# Designing a minibinder against Halobacteriovorax 8-oxo-dGTP diphosphatase

This site on the Halobacteriovorax 8-oxo-dGTP diphosphatase offers nonpolar side chains on β-strands, bordered by polar and charged groups on helices and loops. A 66-residue helical binder had to cover the former while accommodating the latter. All structures and outcomes here are computational predictions, presumably reasonable guesses, and none was measured.

Target sequence: MVTPVSIVILIRSIEKGSLELWMQERVEDGPLNGLLEFPGGKIEAGEDSHQAARREFLEEASVSLSKTFLFKIKTHTYKDRSVCLFVHFAQGDDVSPANGQWFKFNFNEMSLPYKERLPEVNYEIIDDLLNYIDRHQRAGMLENIWAQKS

Starting binder: QKIRKLSKKEEEVLQKLLTKLINGEPVSKKEIKKLKKFAKILKKYPKDTHEYHIYQELKMMLDAIQ

Structure prediction before any mutation:
């Protein structure tokens, strides 16, 4: 059984050449404690992946997002179960989400920071997002999301 | 009667073409034809499956480029 799951990555840029991503820290008594994850969950009956992304973000981070952009569909397989991730991003320049923190990623770094705190699937997703944003900014296909001040 | 399952090769082609659509890369008339065939297959899956949700995304993207 492959479970359809939506996640949404709220992004902003405060400093030129960097992007901040909204992530939540997992709190548990076990090996997953402290790992960084994105708001999201199972796509429910009667909704599409965009609706699920917005619903989950409102539930988990207390913000109503008006628009989300699908940038990747990724199947991730555990031992005997799988999820199909519908991965969205949304611009968060003017929002104040809850229950998480902003984490900074620089485009000019050779490797992503927070490596010990990122599950492999989330590390790959972040890398893909940075490449997607960079590519689409260069092609003029996205509104400029970079900080206006340097 | 079984729902038609995509072969491994077909899954690879679908993934490549979906990526092109998601990235906003140009797609040929031939590629659009293949994507419409995939959409017909995926549409028949139960609405709670990941295949059906891929169909929904594919339909939205195909409608936008027409």
């Amino acid at each position: 059984m492959v479970t359809p799951v939506s996640i949404v990555i709220l992004i902003r840029s405060i400093e030129k050449g960097s992007l901040e991503l909204w992530m939540q820290e997992r709190v548990e008594d076990g090996p997953l404690n402290g790992l960084l994850e994105f708001p999201g969950g199972k796509i429910e009956a009667g909704e599409d992946s965009h609706q699920a992304a917005r619903r989950e973000f409102l539930e988990e981070a207390s913000v109503s997002l008006s628009k989300t952009f699908l940038f990747k569909i990724k199947t991730h397989t555990y031992k005997d179960r799988s999820v199909c991730l519908f991965v969205h991003f949304a611009q968060g320049d003017d929002v104040s989400p809850a229950n998480g923190q902003w984490f900074k990623f620089n485009f000019n770094e050779m490797s992503l920071p927070y490596k010990e705190r990122l599950p492999e699937v989330n590390y790959e997703i972040i890398d893909d997002l940075l490449n997607y944003i960079d590519r689409h900014q260069r092609a003029g296909m996205l509104e400029n999301i970079w900080a206006q001040k340097s | 009667q079984k729902i038609r399952k995509l072969s491994k090769k077909e899954e690879e082609v679908l993934q490549k073409l979906l990526t092109k659509l998601i990235n906003g890369e140009p797609v040929s008339k031939k590629e659009i034809k293949k994507l419409k065939k995939f959409a017909k297959i995926l549409k028949k899956y139960p609405k709670d499956t990941h295949e059906y949700h891929i169909y929904q995304e594919l339909k939205m993207m195909l409608d936008a480029i027409q």

Each trial applied several substitutions to the reference, the best design up to that point. Substitutions always refer to the binder, and target residues are marked as such.

## 1. I22Y, N23L, H53F and E57Y

In helix 1, I22 lay against target L70, F71 and I73, and N23 hydrogen-bonded to target R135. In helix 3, H53 touched target P4, I43 and F86, and E57 hydrogen-bonded to target S49 and H50.

The variant's affinity was estimated to be far below the reference's. No reliable pose emerged, perhaps because added bulk and lost polar groups disturbed both helices at once.

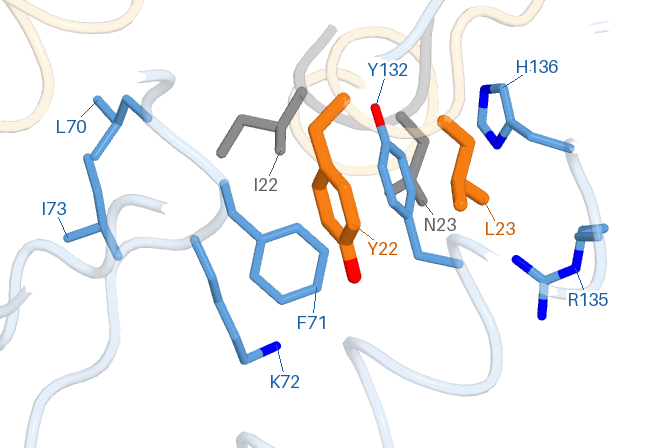
I22Y and N23L near target L70, F71, I73 and R135, with old side chains gray, new ones orange and target residues blue. Dashes in these pictures mark polar contacts in a single prediction; the text goes by what most predictions agree on, which may be fewer bonds.

## 2. H50R, E57L and M60Q

Binder H50 rested on target V2, P4 and C84. E57 bonded to target S49 and H50, and M60 touched that same histidine.

The modelled interaction was much poorer, with no dependable placement. Putting a charge on a nonpolar patch while removing hydrogen bonds elsewhere could explain this.

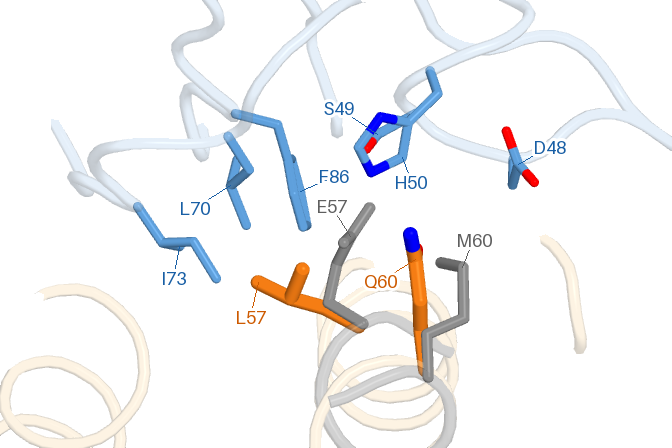
E57L and M60Q laid onto the earlier pose, near target S49, H50 and L70.

## 3. Q15F, D48G, H53F and E57D

Q15 in helix 1 grazed target I73, and the binder's loop residue D48 grazed target P4. H53 and E57 both leaned on target F86.

These substitutions were predicted to yield a much looser binder. Without a credible pose, the cause could not be traced.

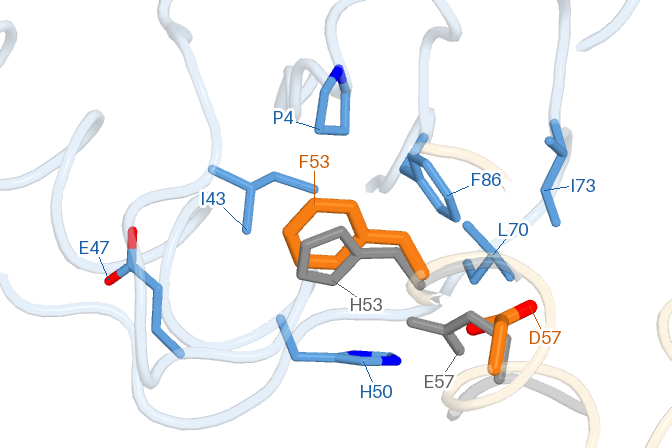
E57D and H53F laid onto the earlier pose, near target P4, I43, H50 and F86.

## 4. D48L, H50L and H53F

Binder D48, H50 and H53 surrounded target P4, the histidines also reaching target C84 and F86, respectively.

Estimated affinity fell below the reference's. L48 met target E44 and A45, L50 covered target V2, C84 and F86, and F53 kept the histidine's partners. Greater hydrophobicity was apparently not enough, though the contacts did not explain the decline.

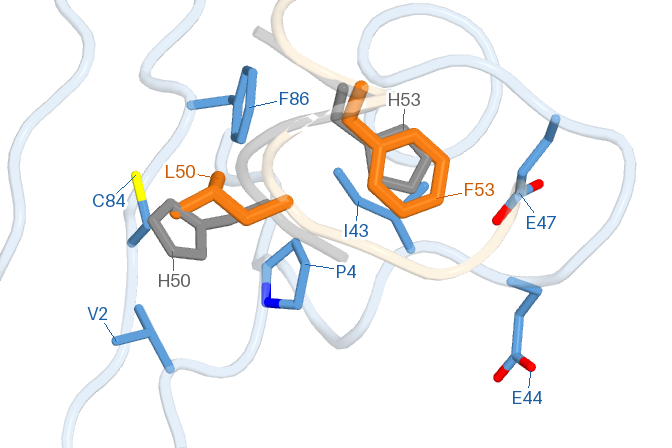
H53F and H50L beside target V2, P4, I43, C84 and F86.

## 5. Q15G, T49S, H53F and Q56L

Q15 and loop residue T49 brushed target I73 and P4, respectively. H53 sat among target P4, I43 and F86, and Q56 lay against target D48.

The interface was predicted to be far worse, and no trustworthy pose was found. Glycine may have destabilized helix 1. H53F was also suspect, having appeared only in losing variants, but it was never tested alone.

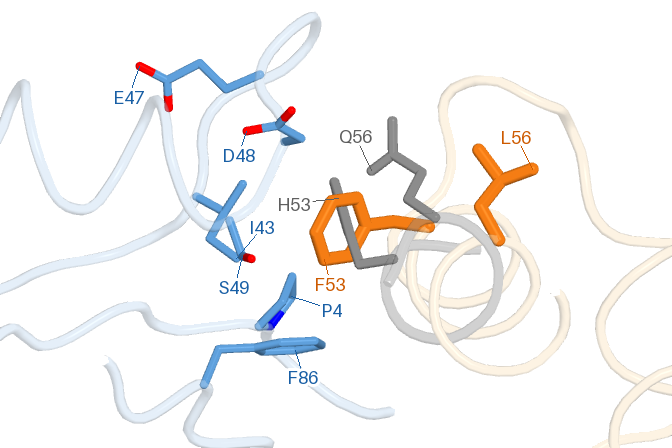
H53F and Q56L near target P4, I43, D48 and F86.

## 6. Q1N, K16F, H50V and E57D

Q1 and K16 had no lasting target contacts. Binder H50 covered target V2, P4 and C84, while E57 combined its hydrogen bonds with packing on target L70 and F86.

The substitutions yielded a binder predicted to be about equivalent to the reference, which was retained. N1 and F16 stayed unengaged. V50 kept the histidine's partners and added target F86, while D57 lost that contact but preserved both hydrogen bonds. A shorter acid was evidently tolerable here, so E57D alone probably did not explain trial 3.

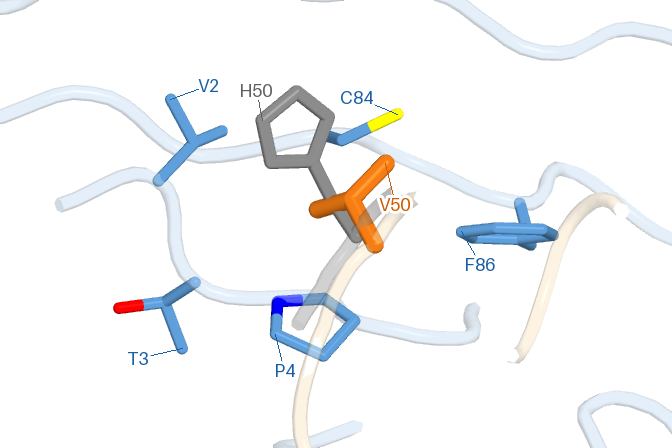
H50V beside target V2, P4, C84 and F86.

## 7. K2F, Q15F and H50A

K2, in the N-terminal loop, had no stable partner. Q15 only skimmed target I73, and binder H50 lay against target V2, P4 and C84.

Affinity was estimated to be higher, and this variant became the reference. F2 settled on target V2, T75 and C84, F15 on target I73, and A50 on target P4 and C84. I54 additionally reached target I73 and C84, and I22 reached target K72. Alanine may have allowed a closer approach while the rings covered exposed strand surface, but their contributions could not be separated.

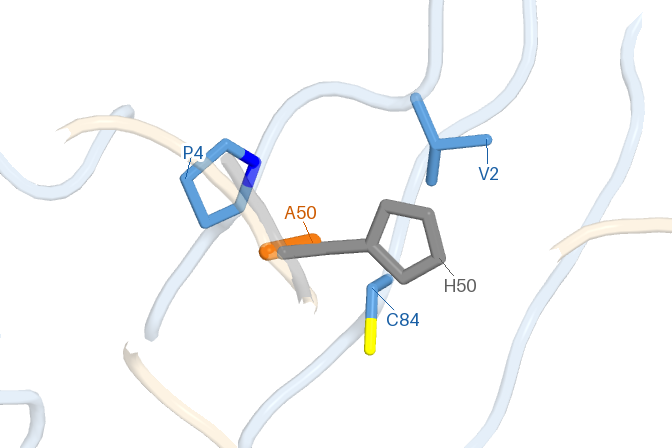
H50A beside target V2, P4 and C84.

## 8. F15L, L18D, Q56E and E57T

F15 pressed on target I73, which L18 grazed. Q56 brushed target E47 and D48, and E57 bonded to target S49 and H50.

The computed interface was far worse, and the binder adopted a different pose. L15 moved to target L70 and F71, and D18 hydrogen-bonded to target H50 and the L70 backbone. E56 made no lasting contact, and T57 kept only target F86. An acid facing the nonpolar strand may have driven the rearrangement.

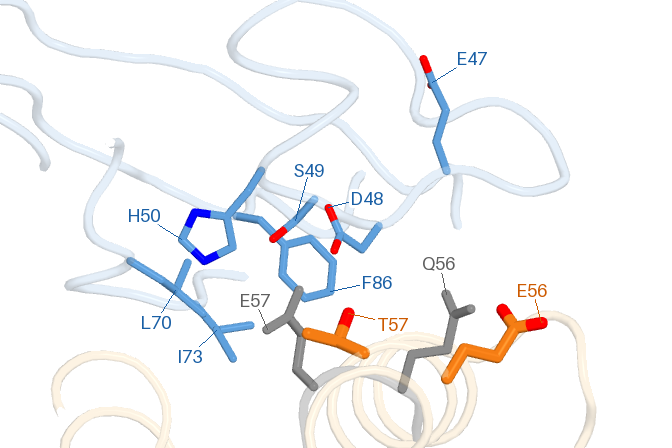
E57T and Q56E near target D48, S49, H50 and F86.

## 9. D48S, Q56I and E57L

Binder D48 and Q56 made only glancing contacts. E57 spanned target S49, H50, L70, I73 and F86.

This combination was predicted to yield a much looser binder. S49 and H50 of the target lost their hydrogen bonds to position 57, where leucine touched only target L70 and I73. Binder S48 remained marginal, I56 was unengaged, and F2 lost all its partners. Leucine seemingly replaced only the nonpolar part of glutamate's role.

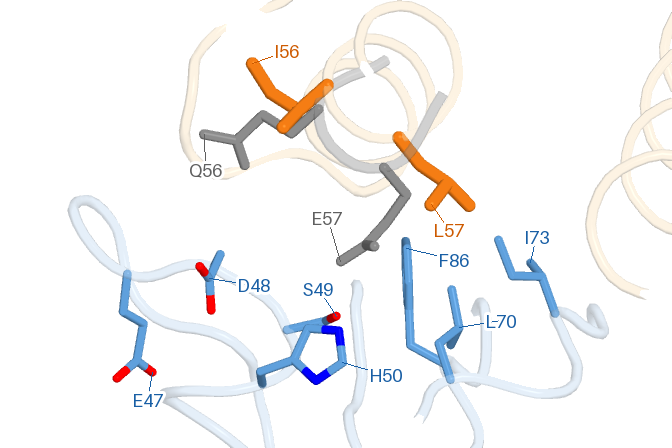
E57L and Q56I near target D48, S49, H50, L70 and I73.

## 10. R4K, T19N, N23K and D48G

R4 and T19 had no persistent contacts. In the reference, N23 rested on target Y132 and binder D48 skimmed target P4.

Estimated affinity rose, and all four substitutions were carried into the new reference. N19 hydrogen-bonded to the backbone of target I73. K23 lay along target F71 and Y132 and formed a salt bridge with target D128, despite the nearby positive charge of target K72. L18 also engaged target I73, whereas K4 and G48 gained nothing. The polar links from helix 1 were the likeliest source of improvement, though neither was isolated.

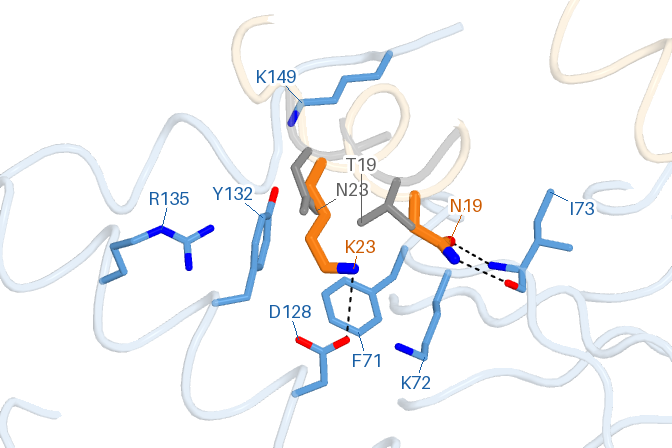
N23K and T19N beside target F71, K72, I73, D128 and Y132.

## 11. N19T, K23N and A50D

N19 bonded to the target I73 backbone, K23 paired with target D128, and A50 sat against target P4 and C84.

The modelled interaction was far weaker, with no convincing pose. Two substitutions merely restored residues present in a well-placed earlier design, which cast suspicion on aspartate at the nonpolar patch.

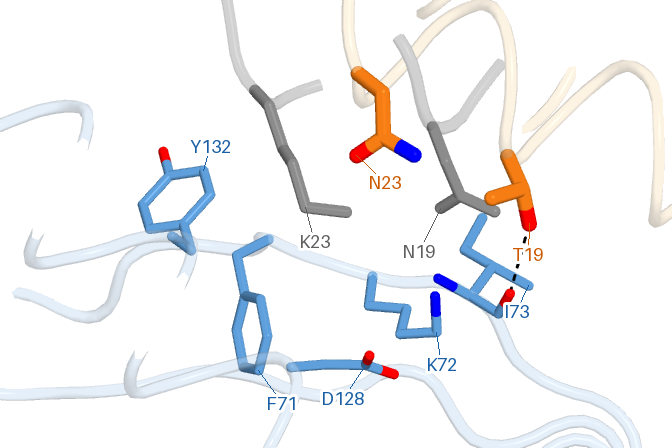
K23N and N19T near target F71, I73, D128 and Y132.

## 12. E12K, M60K and M61L

M60, late in helix 3, touched target S150. E12 and M61 lacked regular partners.

The result was a binder predicted to roughly match the reference, which stayed in place. K60 formed a salt bridge with target D48, while K12 and L61 remained unengaged. A peripheral ion pair may gain little in competition with water.

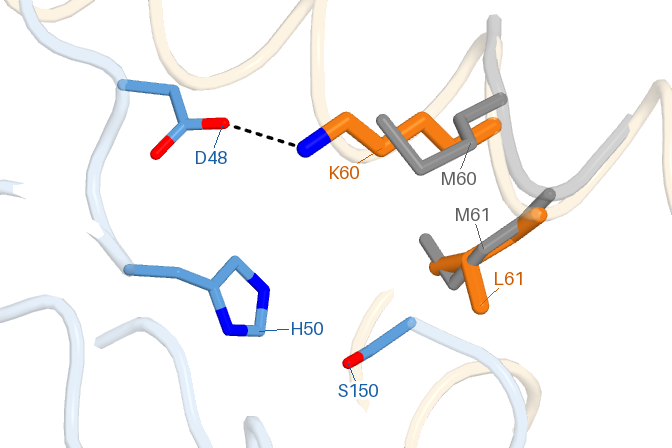
M60K and M61L near target D48, H50 and S150.

## 13. F2R, F15E, I22V and E57Q

F2 covered target V2, T75 and C84, F15 target I73 and T75, and I22 target L70 through I73. E57 now hydrogen-bonded to target S49 alone.

Affinity was estimated to be far lower. R2 disengaged, E15 shifted to target K74 and the T75 backbone, V22 kept only target L70 and F71, and Q57 only L70. Positions 15, 22, 54 and 57 all lost target I73, suggesting that the central packing had come apart.

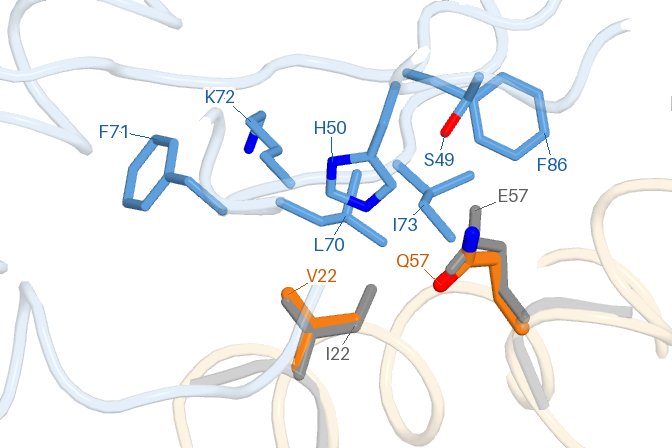
I22V and E57Q beside target S49, L70, F71 and I73.

## 14. A50M, E57L and A64L

A50 touched target P4 and C84, E57 bonded to target S49, and A64 had no consistent partner.

The predicted interface was much worse. M50 added target V2, but I54 lost target C84, and L64 found no partner. L57 again gave up hydrogen bonding and target F86. That loss, possibly with crowding by methionine, offered a likely explanation.

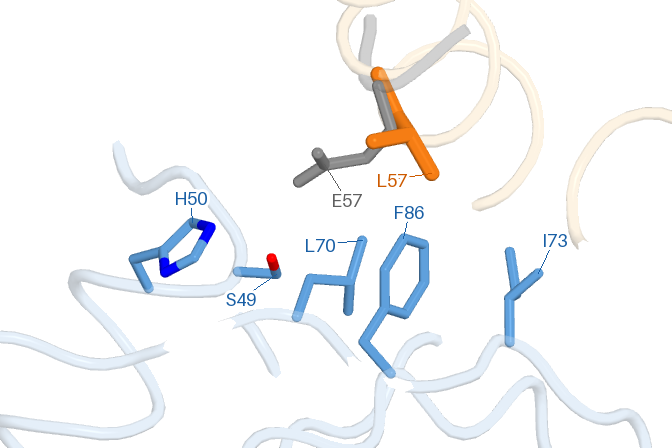
E57L beside target S49, H50, L70, I73 and F86.

## 15. F2E, E25P and A50G

F2 and A50 shared target C84, and loop residue E25 formed a salt bridge with target R135.

These substitutions were expected to yield a looser binder. E2 and P25 lost their contacts, and G50 traded packing for a backbone hydrogen bond to target V2. New contacts with target M1 and K74 apparently did not make up the difference.

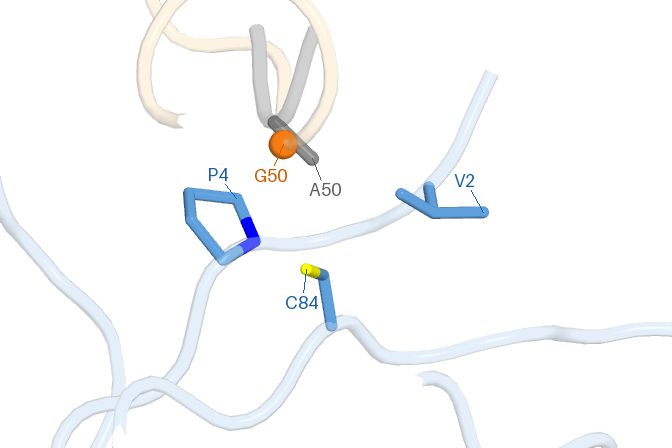
A50G beside target V2, P4 and C84.

## 16. F2Y, F15W and E57K

The two phenylalanines flanked target T75, while E57 bonded to target S49 and leaned on target L70, I73 and F86.

Estimated affinity was lower than the reference's. Y2 gained hydrogen bonds to target T77 but left target C84, and W15 kept the same partners. K57 still bonded to target S49 but packed only on L70, and H53 lost target I43. Thinner packing may have outweighed the added hydrogen bonds.

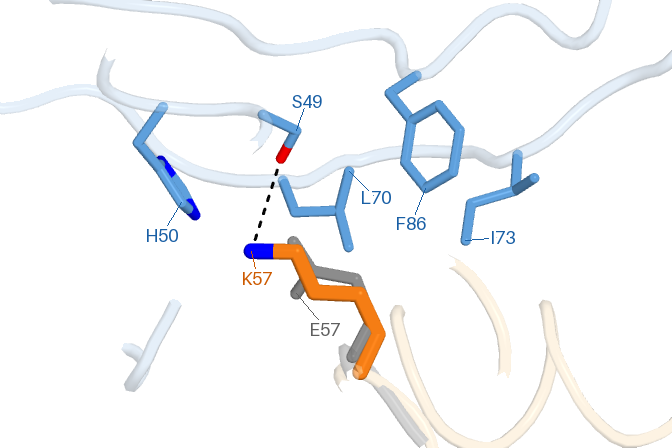
E57K beside target S49, H50, L70 and F86.

## 17. K23M, A50W, E57I and M60Q

K23 paired with target D128, A50 met target P4 and C84, E57 bonded to target S49, and M60 touched target S150.

The interface was modelled as worse. M23 lay on target Y132 and R135 without a salt bridge, I57 kept the packing without the hydrogen bond, and Q60 disengaged. W50 reached target V2 while F2 lost target V2 and T75, hinting at competition for space.

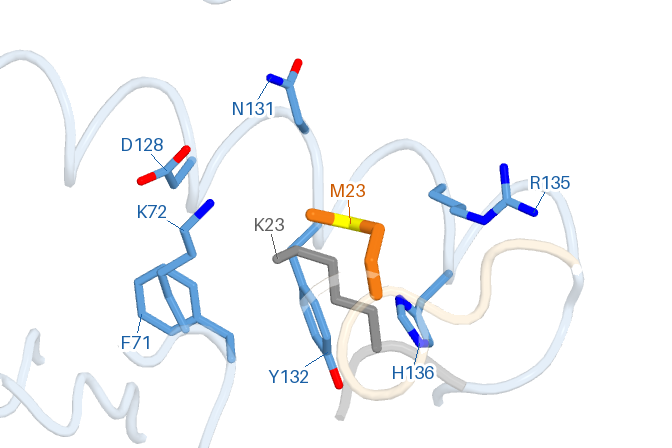
K23M beside target F71, D128, Y132 and R135.

## 18. A50G, I54T and E57M

These helix 3 residues lined the strands, with A50 on target P4 and C84, I54 on target I73, C84 and F86, and E57 extending to target S49.

The variant was predicted to bind far more loosely, in a shifted pose. G50 made only faint contacts, T54 had none that lasted, and M57 kept just target I73. K23 also lost its salt bridge. Weakening helix 3's packing probably unseated the binder.

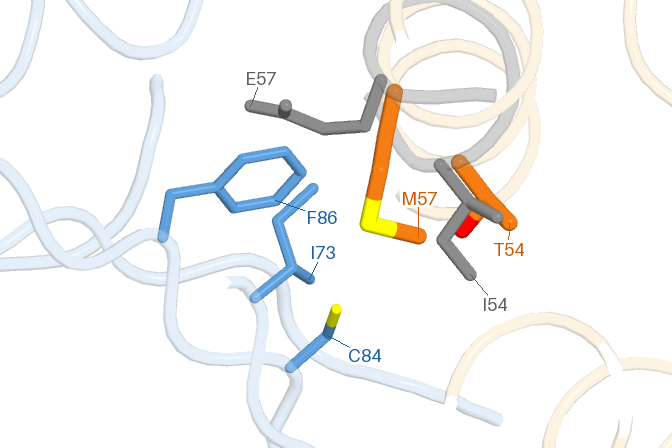
E57M and I54T near target I73, C84 and F86, with the old binder laid onto the new pose.

## What the target wants from a binder

The best design came from trial 10 and carried K2F, R4K, Q15F, T19N, N23K, D48G and H50A. Its interface was confidently modelled, and its predicted binding was far better than the starting design's.

Final binder: QFIKKLSKKEEEVLFKLLNKLIKGEPVSKKEIKKLKKFAKILKKYPKGTAEYHIYQELKMMLDAIQ

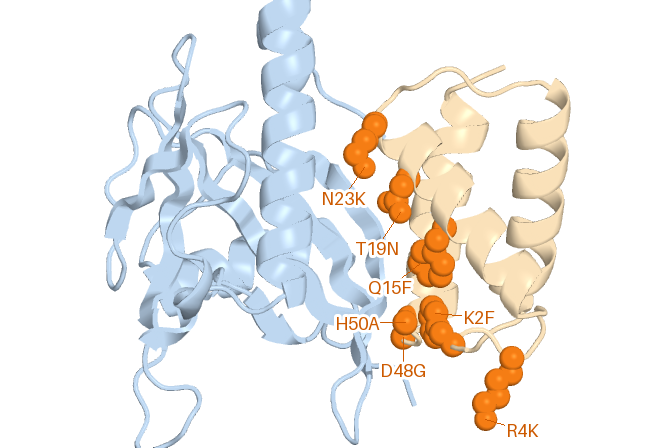
The final complex, with the target pale blue, the binder pale orange and side chains that differ from the start as orange spheres.

The predictions favored continuous nonpolar cover over the target's strands: phenylalanines at binder positions 2 and 15, with L18, I22 and I54 gathered around target I73. Position 50 appeared to suit a small nonpolar side chain against target P4 and C84, with H53 retained beside target I43 and F86.

Around that core, they favored N19 for the target I73 backbone, K23 for target D128 and E25 for target R135. Position 57 seemed to need an acid bonding to target S49, since only aspartate ever replaced glutamate without a predicted loss.

Since substitutions always came in groups, these preferences remain inferences. The predictions argued against charges at positions 2, 15, 18 and 50, bulk or glycine at 50, phenylalanine at 53, smaller side chains at 22 and 54, and nonpolar replacements for E57.